# An antibody against an acidic helix and its neighboring loop

Acidic side chains are well solvated, so a binder that covers them must replace the water it displaces with polar partners. This site, on a polymerase beta nucleotidyltransferase domain-containing protein from the Patescibacteria group, poses that problem on a helix, beside a loop offering proline and aromatic surface. All structures and outcomes here were predicted by computer, and none was measured.

Target: MLDEKTINEIKKIIFKYVDGQKDKVFIFGSRATGDGRKFSDVDIGIKSTRELKGEILINIKDACEESNIPYNIDIVDFSNVSKEFSNLALKKIIKLN

Starting antibody Fv: VH: EVQLVQSGAEVKKPGASVKVSCKASGYTFTSHYIHWVRQAPGQGLEWMGRIDPYSGDTNYAQKFQGRVTMTRDTSISTAYMELSRLRSDDTAVYYCARTRLSYWGQGTLVTVSS VL: QSVLTQPPSVSEAPRQRVTISCSGSSSLIGNNWVHWYQQLPGKAPKLLIYYNNQRQAGVSDRFSGSKSGTSASLAISGLQSEDEADYYCAAKDLSTLEWVFGGGTKLTVL

Predicted structure:
């Protein structure tokens, strides 16, 4: 279970690289369903009108890795995933914007 | 294209301080953290800490807390590591490395001997 | 004390495949990103693999990384004499936020 301080730090980092008005950003996976373990990854989905370049995704991941966030952050570009993956992942999310 | 060029080798006496520089080129200096890693002769790699050149914020390994200071000068794209109260077991090659330890400087040998 | 454990040495014949292991706790390896570095004699380390299995630009596809449970592996196929080096795994300890290196593995190509 993620506390509010950690969620706010994640948001600060991500919205340096993506547009909070145009892009949808959310937590999905075990952290969204409540099945997360203490050190489980935090899965962040980004849904944009454009395919995000891989450099942007790596830069977000690197900024999270260099931060004081005590979790590994995985970033998934939802404009570039299969329908099957998207349908399963979007069943339960925590919106960040 | 990405390059990290460090200052030259140094010989110091116990009790002195050393300041190693790391000049970056080929990328936007403030976009990537700079880490410092050392390697004693015949030994493995040891992480000392990192600095965010954008903000100047630092994180130091607990082992070096109180003896290490990491700074930068963004106007010349240069990071610095200063280690104080040197002792013989601080003899090592000191490396700077960019975010994720992706690119490394050439290393700076610091020898501490009486 | 966060520890990443590697075998001190491995060896294999030219053109063969070798794997180098890196093990640690679930908080260090199991739920964590592992990175791999090559250090040729007298040289600075060079990033090979990051975030478990991503190959750094310019690194041959003979190098690959994987992770299963609390063990990570670097695999090198088509061994060449130029692959003789020390190899280190590394991870950021989630409890201390410090980076930890394994003890290193010396690869000999016989």
């Amino acid at each position: 279970m993620l506390d509010e301080k950690t969620i706010n730090e994640i948001k600060k980092i991500i919205f340096k690289y993506v547009d909070g008005q145009k892009d949808k950003v959310f937590i999905f996976g075990s952290r969204a369903t409540g099945d997360g373990r203490k050190f489980s990854d935090v899965d962040i989905g980004i849904k944009s009108t454009r395919e995000l370049k891989g450099e942007i995704l790596i830069n977000i991941k690197d900024a999270c890795e260099e931060s004081n966030i005590p979790y590994n952050i995985d970033i998934v570009d939802f404009s570039n995933v299969s329908k099957e993956f998207s349908n399963l992942a979007l069943k339960k999310i925590i919106k960040l914007n | 294209e990405v390059q990290l060029v460090q200052s030259g080798a140094e010989v110091k006496k116990p009790g002195a301080s050393v300041k190693v520089s790391c000049k970056a080129s080929g990328y936007t200096f403030t976009s990537h953290y700079i880490h410092w890693v050392r390697q004693a002769p015949g030994q493995g790699l040891e992480w000392m800490g990192r600095i965010d050149p954008y903000s100047g914020d630092t994180n130091y390994a607990q082992k070096f807390q109180g003896r290490v200071t990491m700074t930068r000068d963004t106007s010349i794209s240069t990071a610095y590591m200063e280690l104080s109260r040197l002792r013989s077991d601080d003899t090592a090659v000191y490396y700077c490395a960019r975010t994720r330890l992706s690119y490394w400087g050439q290393g700076t040998l610091v020898t501490v001997s009486s | 004390q966060s520890v990443l454990t590697q075998p001190p040495s491995v060896s294999e014949a030219p053109r063969q495949r070798v794997t180098i292991s890196c093990s640690g706790s679930s908080s260090l390896i199991g739920n964590n990103w592992v990175h791999w570095y090559q250090q040729l004699p007298g040289k600075a380390p060079k990033l090979l693999i990051y975030y478990n299995n991503q190959r750094q630009a310019g690194v041959s596809d003979r190098f690959s990384g994987s992770k299963s449970g609390t063990s990570a592996s670097l695999a090198i196929s088509g061994l060449q004499s130029e692959d003789e080096a020390d190899y280190y795994c590394a991870a950021k300890d989630l409890s201390t936020l410090e980076w930890v290196f394994g003890g290193g593995t010396k690869l000999t190509v016989l």

Residues are numbered sequentially along each chain, not by an antibody scheme. Initially, VH Arg50 and Arg100 formed salt bridges with target Glu66 and Asp62, respectively, while VL spanned the helix and loop. Each trial was compared with the baseline, the best design up to that point.

## VL CDR3 and the target loop

In trial 1, VL Leu94 to Tyr likely favored complex formation. Leucine had rested against target Phe39 and Tyr71. Tyrosine instead lay along target Pro70, Tyr71 and Asn72, hydrogen bonding to the loop backbone and the Asn72 side chain. A ring with a polar tip plausibly suited this mixed surface, outweighing some lost VH Arg50 contacts. This became the baseline.

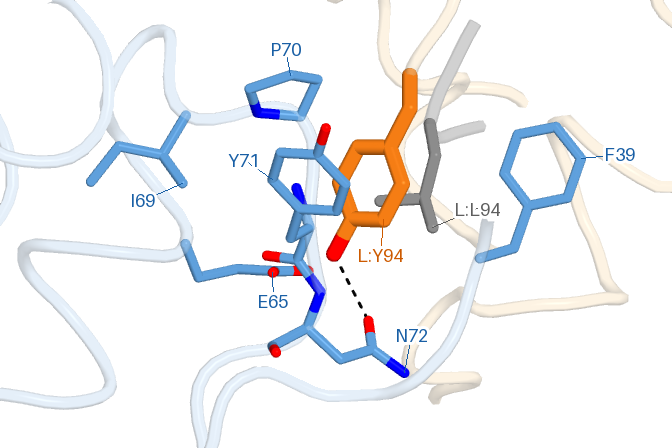
VL Leu94 to Tyr near target Phe39, Pro70, Tyr71 and Asn72, with the old side chain gray, the new one orange and target residues blue. Dashes in these pictures mark polar contacts in a single prediction; a bond that most other predictions lack is treated as absent in the text.

In trial 2, owing to VL Tyr94 to Glu, the predicted complex weakened sharply. The model found no reliable pose. Glutamate probably sacrificed the ring's packing while bringing negative charge toward an already acidic site.

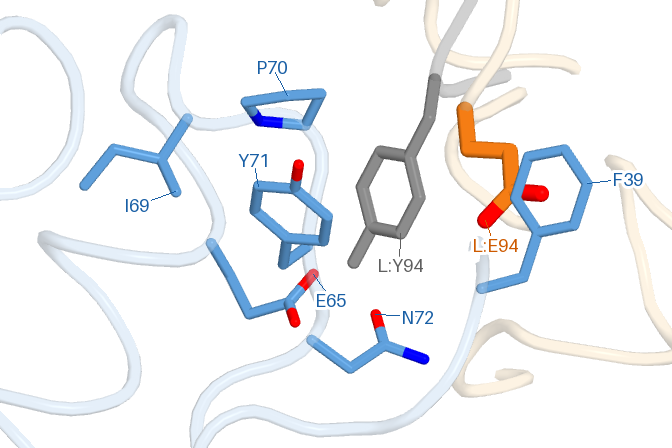
VL Tyr94 to Glu with target Glu65, Pro70, Tyr71 and Asn72.

Trial 3 combined VH Asn59 to Arg with VL Asn32 to His, His35 to Tyr and Lys92 to Ser, and showed reduced predicted binding. VL Lys92 had hydrogen bonded to the backbone of target Glu65, Ser67 and Ile69, and VL His35 to Glu65. Neither replacement kept a steady contact, and the pose shifted. Those losses seem likelier causes than the other mutations, whose positions only grazed the target.

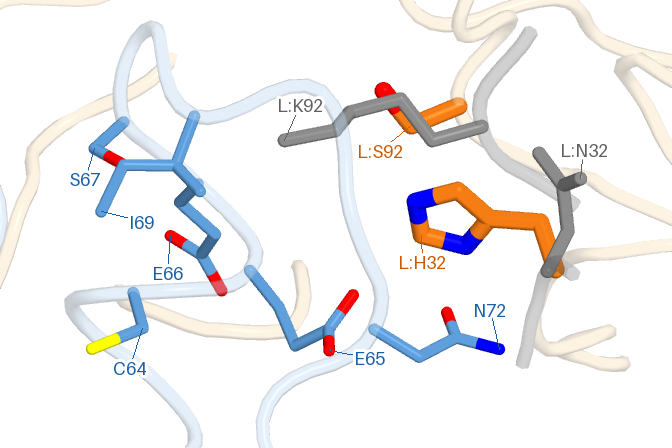
VL Lys92 to Ser and Asn32 to His with target Glu65, Ser67, Ile69 and Asn72.

## The acidic helix

In trial 4, VH Arg50 to Gly and Arg100 to Gly, with VL Tyr51 to Glu and Trp99 to Asn, likely disfavored complex formation strongly. No credible pose emerged. The arginines had engaged target Glu66 and Asp62, and the aromatics had covered Lys61 and Glu65. Removing positive charge while adding a carboxylate probably suited this helix poorly.

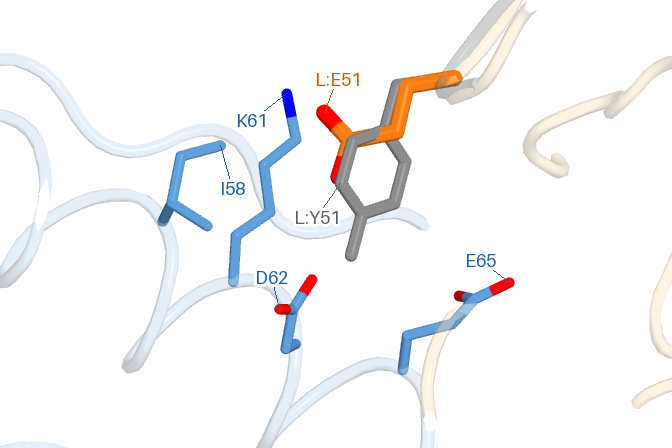
VL Tyr51 to Glu, laid onto the baseline pose, with target Ile58, Lys61, Asp62 and Glu65.

In trial 5, with VL Trp33 to His, Tyr51 to Glu and Tyr94 to Val, the modelled complex weakened greatly. Its placement became uncertain. The original rings had covered target Lys61, Glu65 and the loop through Asn72, a surface that smaller side chains presumably could not fill.

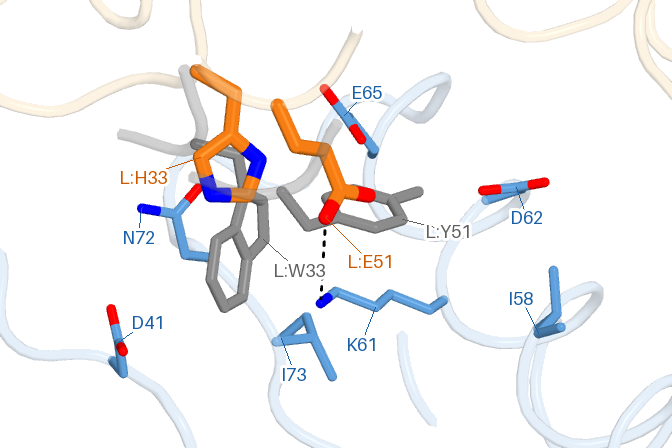
VL Tyr51 to Glu and Trp33 to His with target Lys61, Asp62, Glu65 and Asn72.

The trial 6 variant, VH Tyr33 to Ala and Arg50 to Val with VL Tyr51 to Ile, showed greatly reduced predicted binding. It lacked a dependable pose. Both VH residues had contacted target Glu66, and VL Tyr51 had hydrogen bonded to Asp62. Purely hydrocarbon side chains could not reproduce the polar contacts, which may explain the decline.

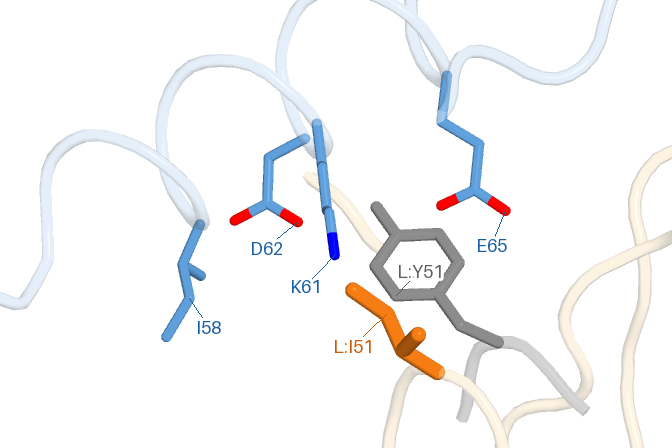
VL Tyr51 to Ile with target Ile58, Lys61, Asp62 and Glu65.

In trial 7, VH Arg50 to Lys with VL Tyr94 to Ile and Trp99 to Ile likely left complex formation about unaffected. Lysine kept the backbone hydrogen bond to target Glu66 and added a salt bridge. VL Ile94 packed against target Phe39 and Pro70, while VL Ile99 lost contact with Glu65. Gains and losses may have cancelled, and the baseline stayed.

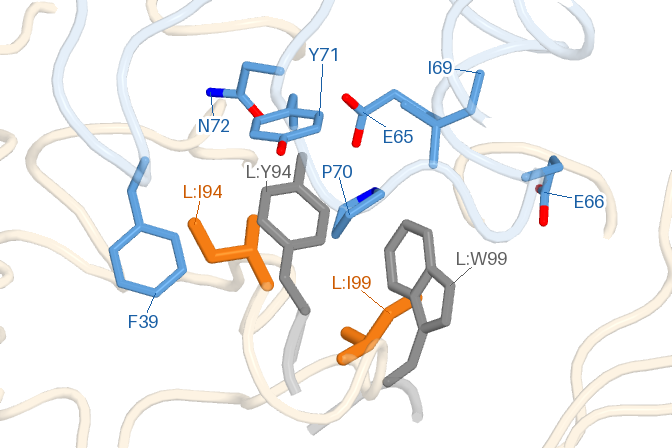
VL Tyr94 to Ile and Trp99 to Ile with target Phe39, Glu65, Glu66 and Pro70.

## The end of the helix

In trial 8, owing to VL Lys92 to Tyr alone, the predicted complex weakened severely. No trustworthy pose remained. Lysine's ammonium group had donated hydrogen bonds to backbone carbonyls where the target helix ends. Neither tyrosine nor the earlier serine offers that charged, flexible reach, which probably mattered here.

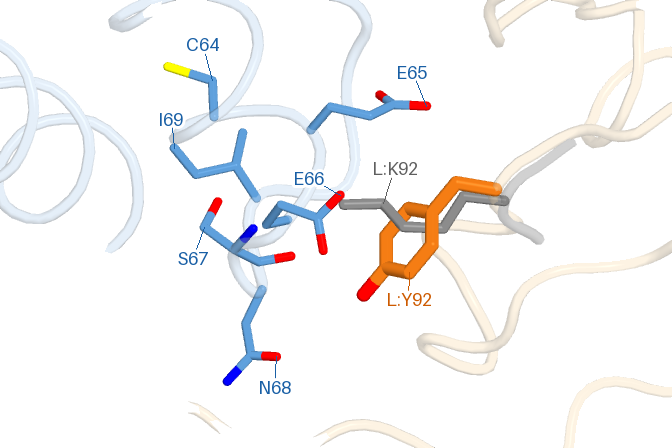
VL Lys92 to Tyr, laid onto the baseline pose, with target Glu65, Ser67 and Ile69.

The trial 9 variant, VH Tyr33 to Thr and Leu101 to Gly with VL Asn31 to Arg and Trp99 to Arg, showed improved predicted binding. Where tryptophan had packed against target Glu65, VL Arg99 hydrogen bonded to its backbone and formed a salt bridge with Glu66. VL Arg31 traded packing on target Phe39 for a hydrogen bond to the Pro70 backbone. VH Thr33 still touched Glu66, and VH position 101 remained out of contact. Charge complementarity plausibly helped, though no mutation was isolated. All four entered the baseline.

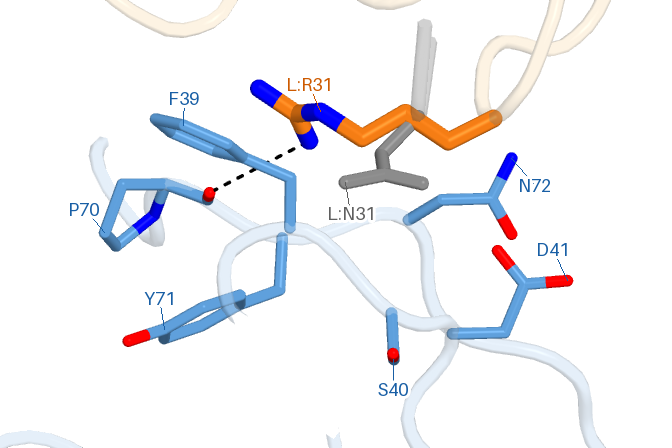
VL Asn31 to Arg with target Phe39, Pro70, Tyr71 and Asn72.

## VH CDR3 and the VL aromatics

In trial 10, VH Arg100 to Ile with VL Arg31 to Ser and Tyr94 to Asn likely disfavored complex formation strongly. Isoleucine forfeited the salt bridge to target Asp62. VL Asn94 still reached target Pro70 but lost tyrosine's contacts with Glu65, Tyr71 and Asn72. New contacts from both VL replacements to target Phe39 apparently could not compensate.

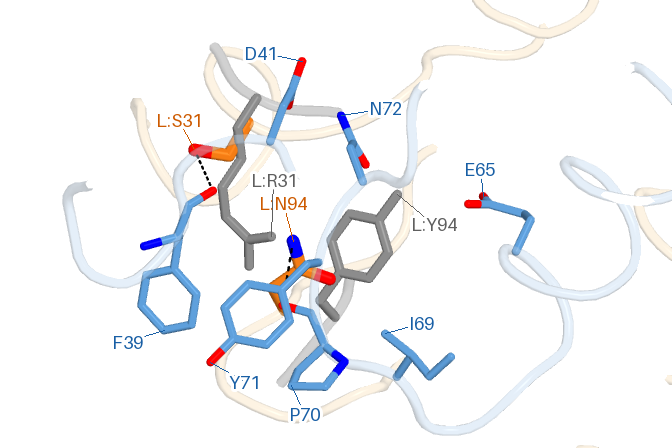
VL Tyr94 to Asn and Arg31 to Ser with target Phe39, Glu65, Pro70 and Asn72.

In trial 11, with VH Asp57 to Arg and VL Tyr51 to Leu and Tyr94 to Trp, the modelled complex weakened markedly. The model could not place it confidently. VH Asp57 had only brushed target Asn68, whereas the tyrosines had hydrogen bonded to Asp62 and Glu65. Losing their hydroxyls may have mattered more.

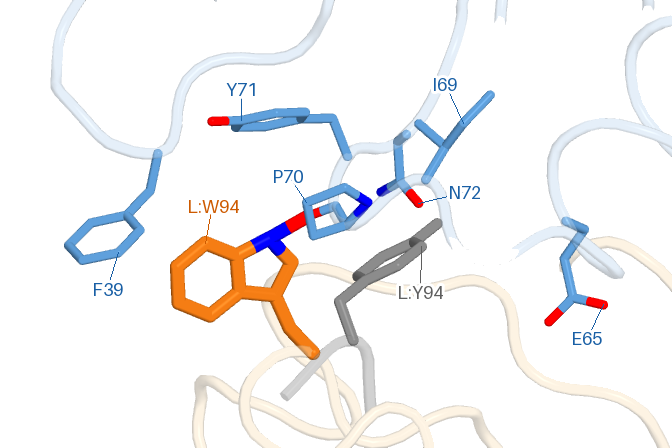
VL Tyr94 to Trp with target Glu65, Pro70, Tyr71 and Asn72.

The trial 12 variant, VH Thr99 to Pro with VL Arg31 to Asp and Tyr94 to Trp, showed much reduced predicted binding. The pose moved. Tryptophan retained the loop packing but lost target Glu65, proline lost Asp62, and aspartate dropped the bond to the Pro70 backbone. An aromatic at VL position 94 was evidently insufficient in this combination.

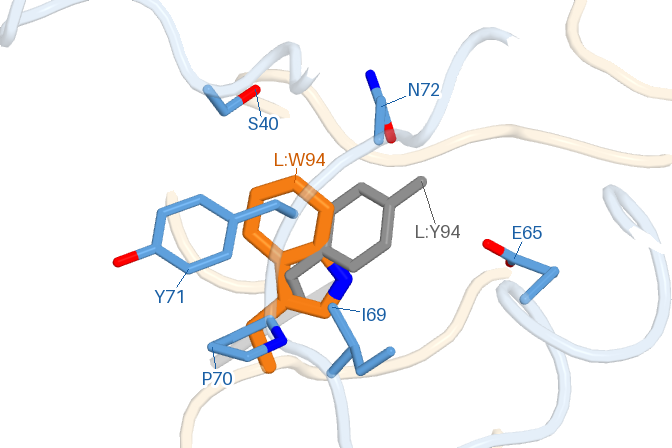
VL Tyr94 to Trp with target Ser40, Glu65, Pro70 and Tyr71.

In trial 13, VH Asn59 to Glu and Arg100 to Ser, with VL Asn32 to Ser and Tyr51 to Gly, likely disfavored complex formation heavily. No convincing pose was found. The asparagines had made only marginal contact, so stripping target Asp62 of its partners, VH Arg100 and VL Tyr51, seems the likelier cause.

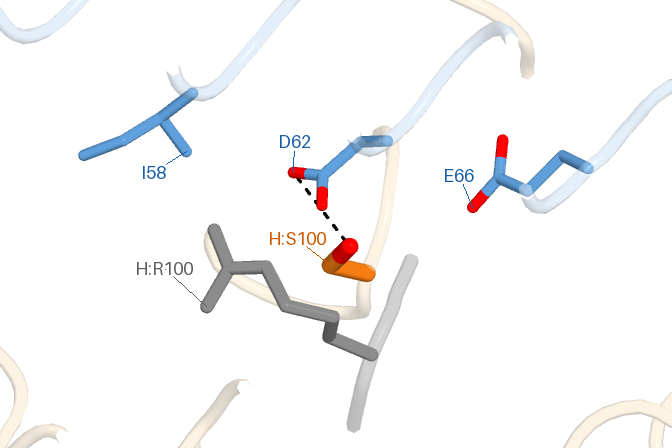
VH Arg100 to Ser with target Ile58, Asp62 and Glu66.

## The CDR1 loops and their neighbors

In trial 14, owing to VH His32 to Lys and Tyr54 to Asp with VL Asn32 to Gly, the predicted complex strengthened. Unlike histidine, VH Lys32 hydrogen bonded to target Asn59. VL Tyr51 also gained packing on target Ile58, and VL Tyr94 a hydrogen bond to Asn72. Extending along the helix may have helped, while the other two mutated positions made little or no contact before or after. All three joined the baseline.

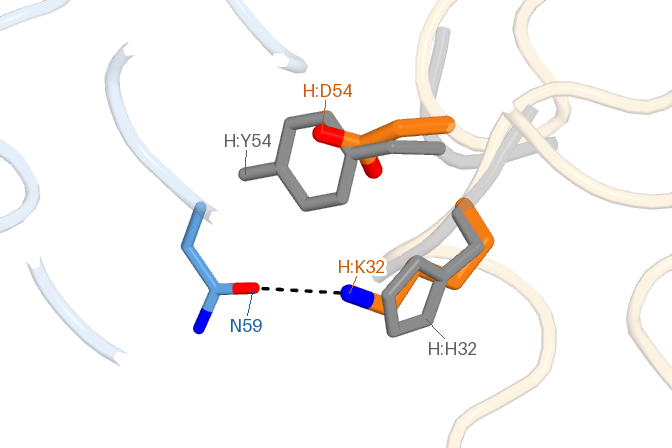
VH His32 to Lys and Tyr54 to Asp with target Asn59.

The trial 15 variant, VH Thr99 to Asp with VL Arg31 to Gln, Trp33 to Lys and Tyr51 to Arg, showed reduced predicted binding. VL Arg51 formed salt bridges with target Asp62 and Glu65, but VH Asp99 put like charge beside Asp62 and Glu66. VL Lys33 lost tryptophan's broad packing, and VL Gln31 exchanged a hydrogen bond to target Asn72 for contact with Phe39. Repulsion and lost packing probably outweighed the new ion pairs.

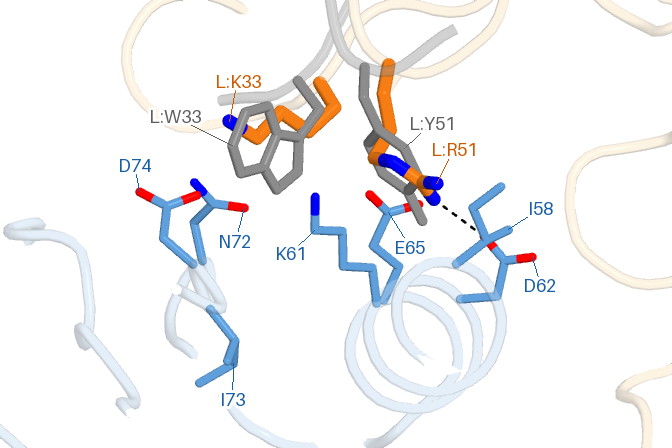
VL Tyr51 to Arg and Trp33 to Lys with target Lys61, Asp62, Glu65 and Asn72.

In trial 16, VL Gly30 to Val likely left complex formation essentially unchanged. Neither residue held a steady target contact, and a new hydrogen bond from VH Asp57 to target Asn68 brought no clear benefit. The mutation was not kept.

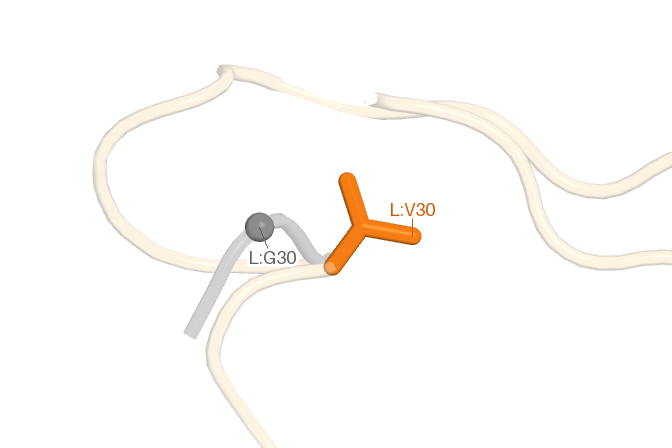
VL Gly30 to Val, with no target residue close enough to be drawn.

## The whole interface

The best design came from trial 14 and included the mutations of trials 1 and 9. Its interface was modelled confidently, and its predicted binding was far better than the starting design's.

Final design: VH: EVQLVQSGAEVKKPGASVKVSCKASGYTFTSKTIHWVRQAPGQGLEWMGRIDPDSGDTNYAQKFQGRVTMTRDTSISTAYMELSRLRSDDTAVYYCARTRGSYWGQGTLVTVSS VL: QSVLTQPPSVSEAPRQRVTISCSGSSSLIGRGWVHWYQQLPGKAPKLLIYYNNQRQAGVSDRFSGSKSGTSASLAISGLQSEDEADYYCAAKDYSTLERVFGGGTKLTVL

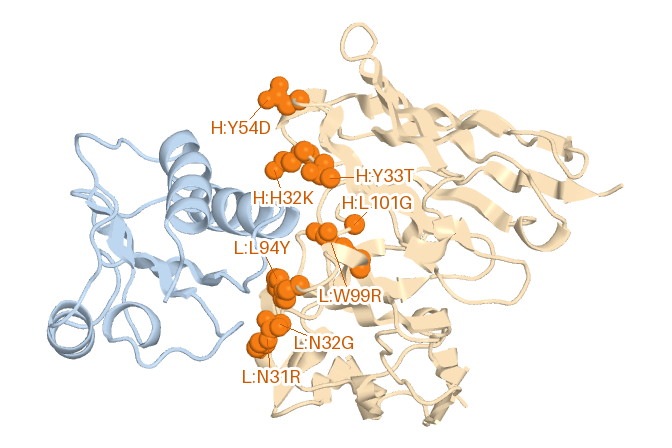
The final complex, with the target pale blue, the binder pale orange and side chains that differ from the start as orange spheres.

For this target, the predictions favor long, positively charged side chains along the helix: VH Arg100 at target Asp62, VL Arg99 and VH Arg50 (or perhaps lysine) at Glu66, VL Lys92 at the helix-end backbone, and possibly VH Lys32 at Asn59.

They also favor aromatic cover, with VL Trp33 across target Lys61, Glu65, Asn72 and Asp74, and tyrosines that both pack and hydrogen bond at VL positions 51 and 94. Single mutations directly support only VL Tyr94 and Lys92, and isoleucine at VL position 94 was tolerated in one combination. Every variant replacing VL Tyr51, VL Trp33 or VH Arg100 fared worse, though always alongside other mutations.

The predictions argue against carboxylates facing the acidic helix or at VL position 94, against removing target Asp62's polar partners, and against trading broad aromatic packing for charge indiscriminately.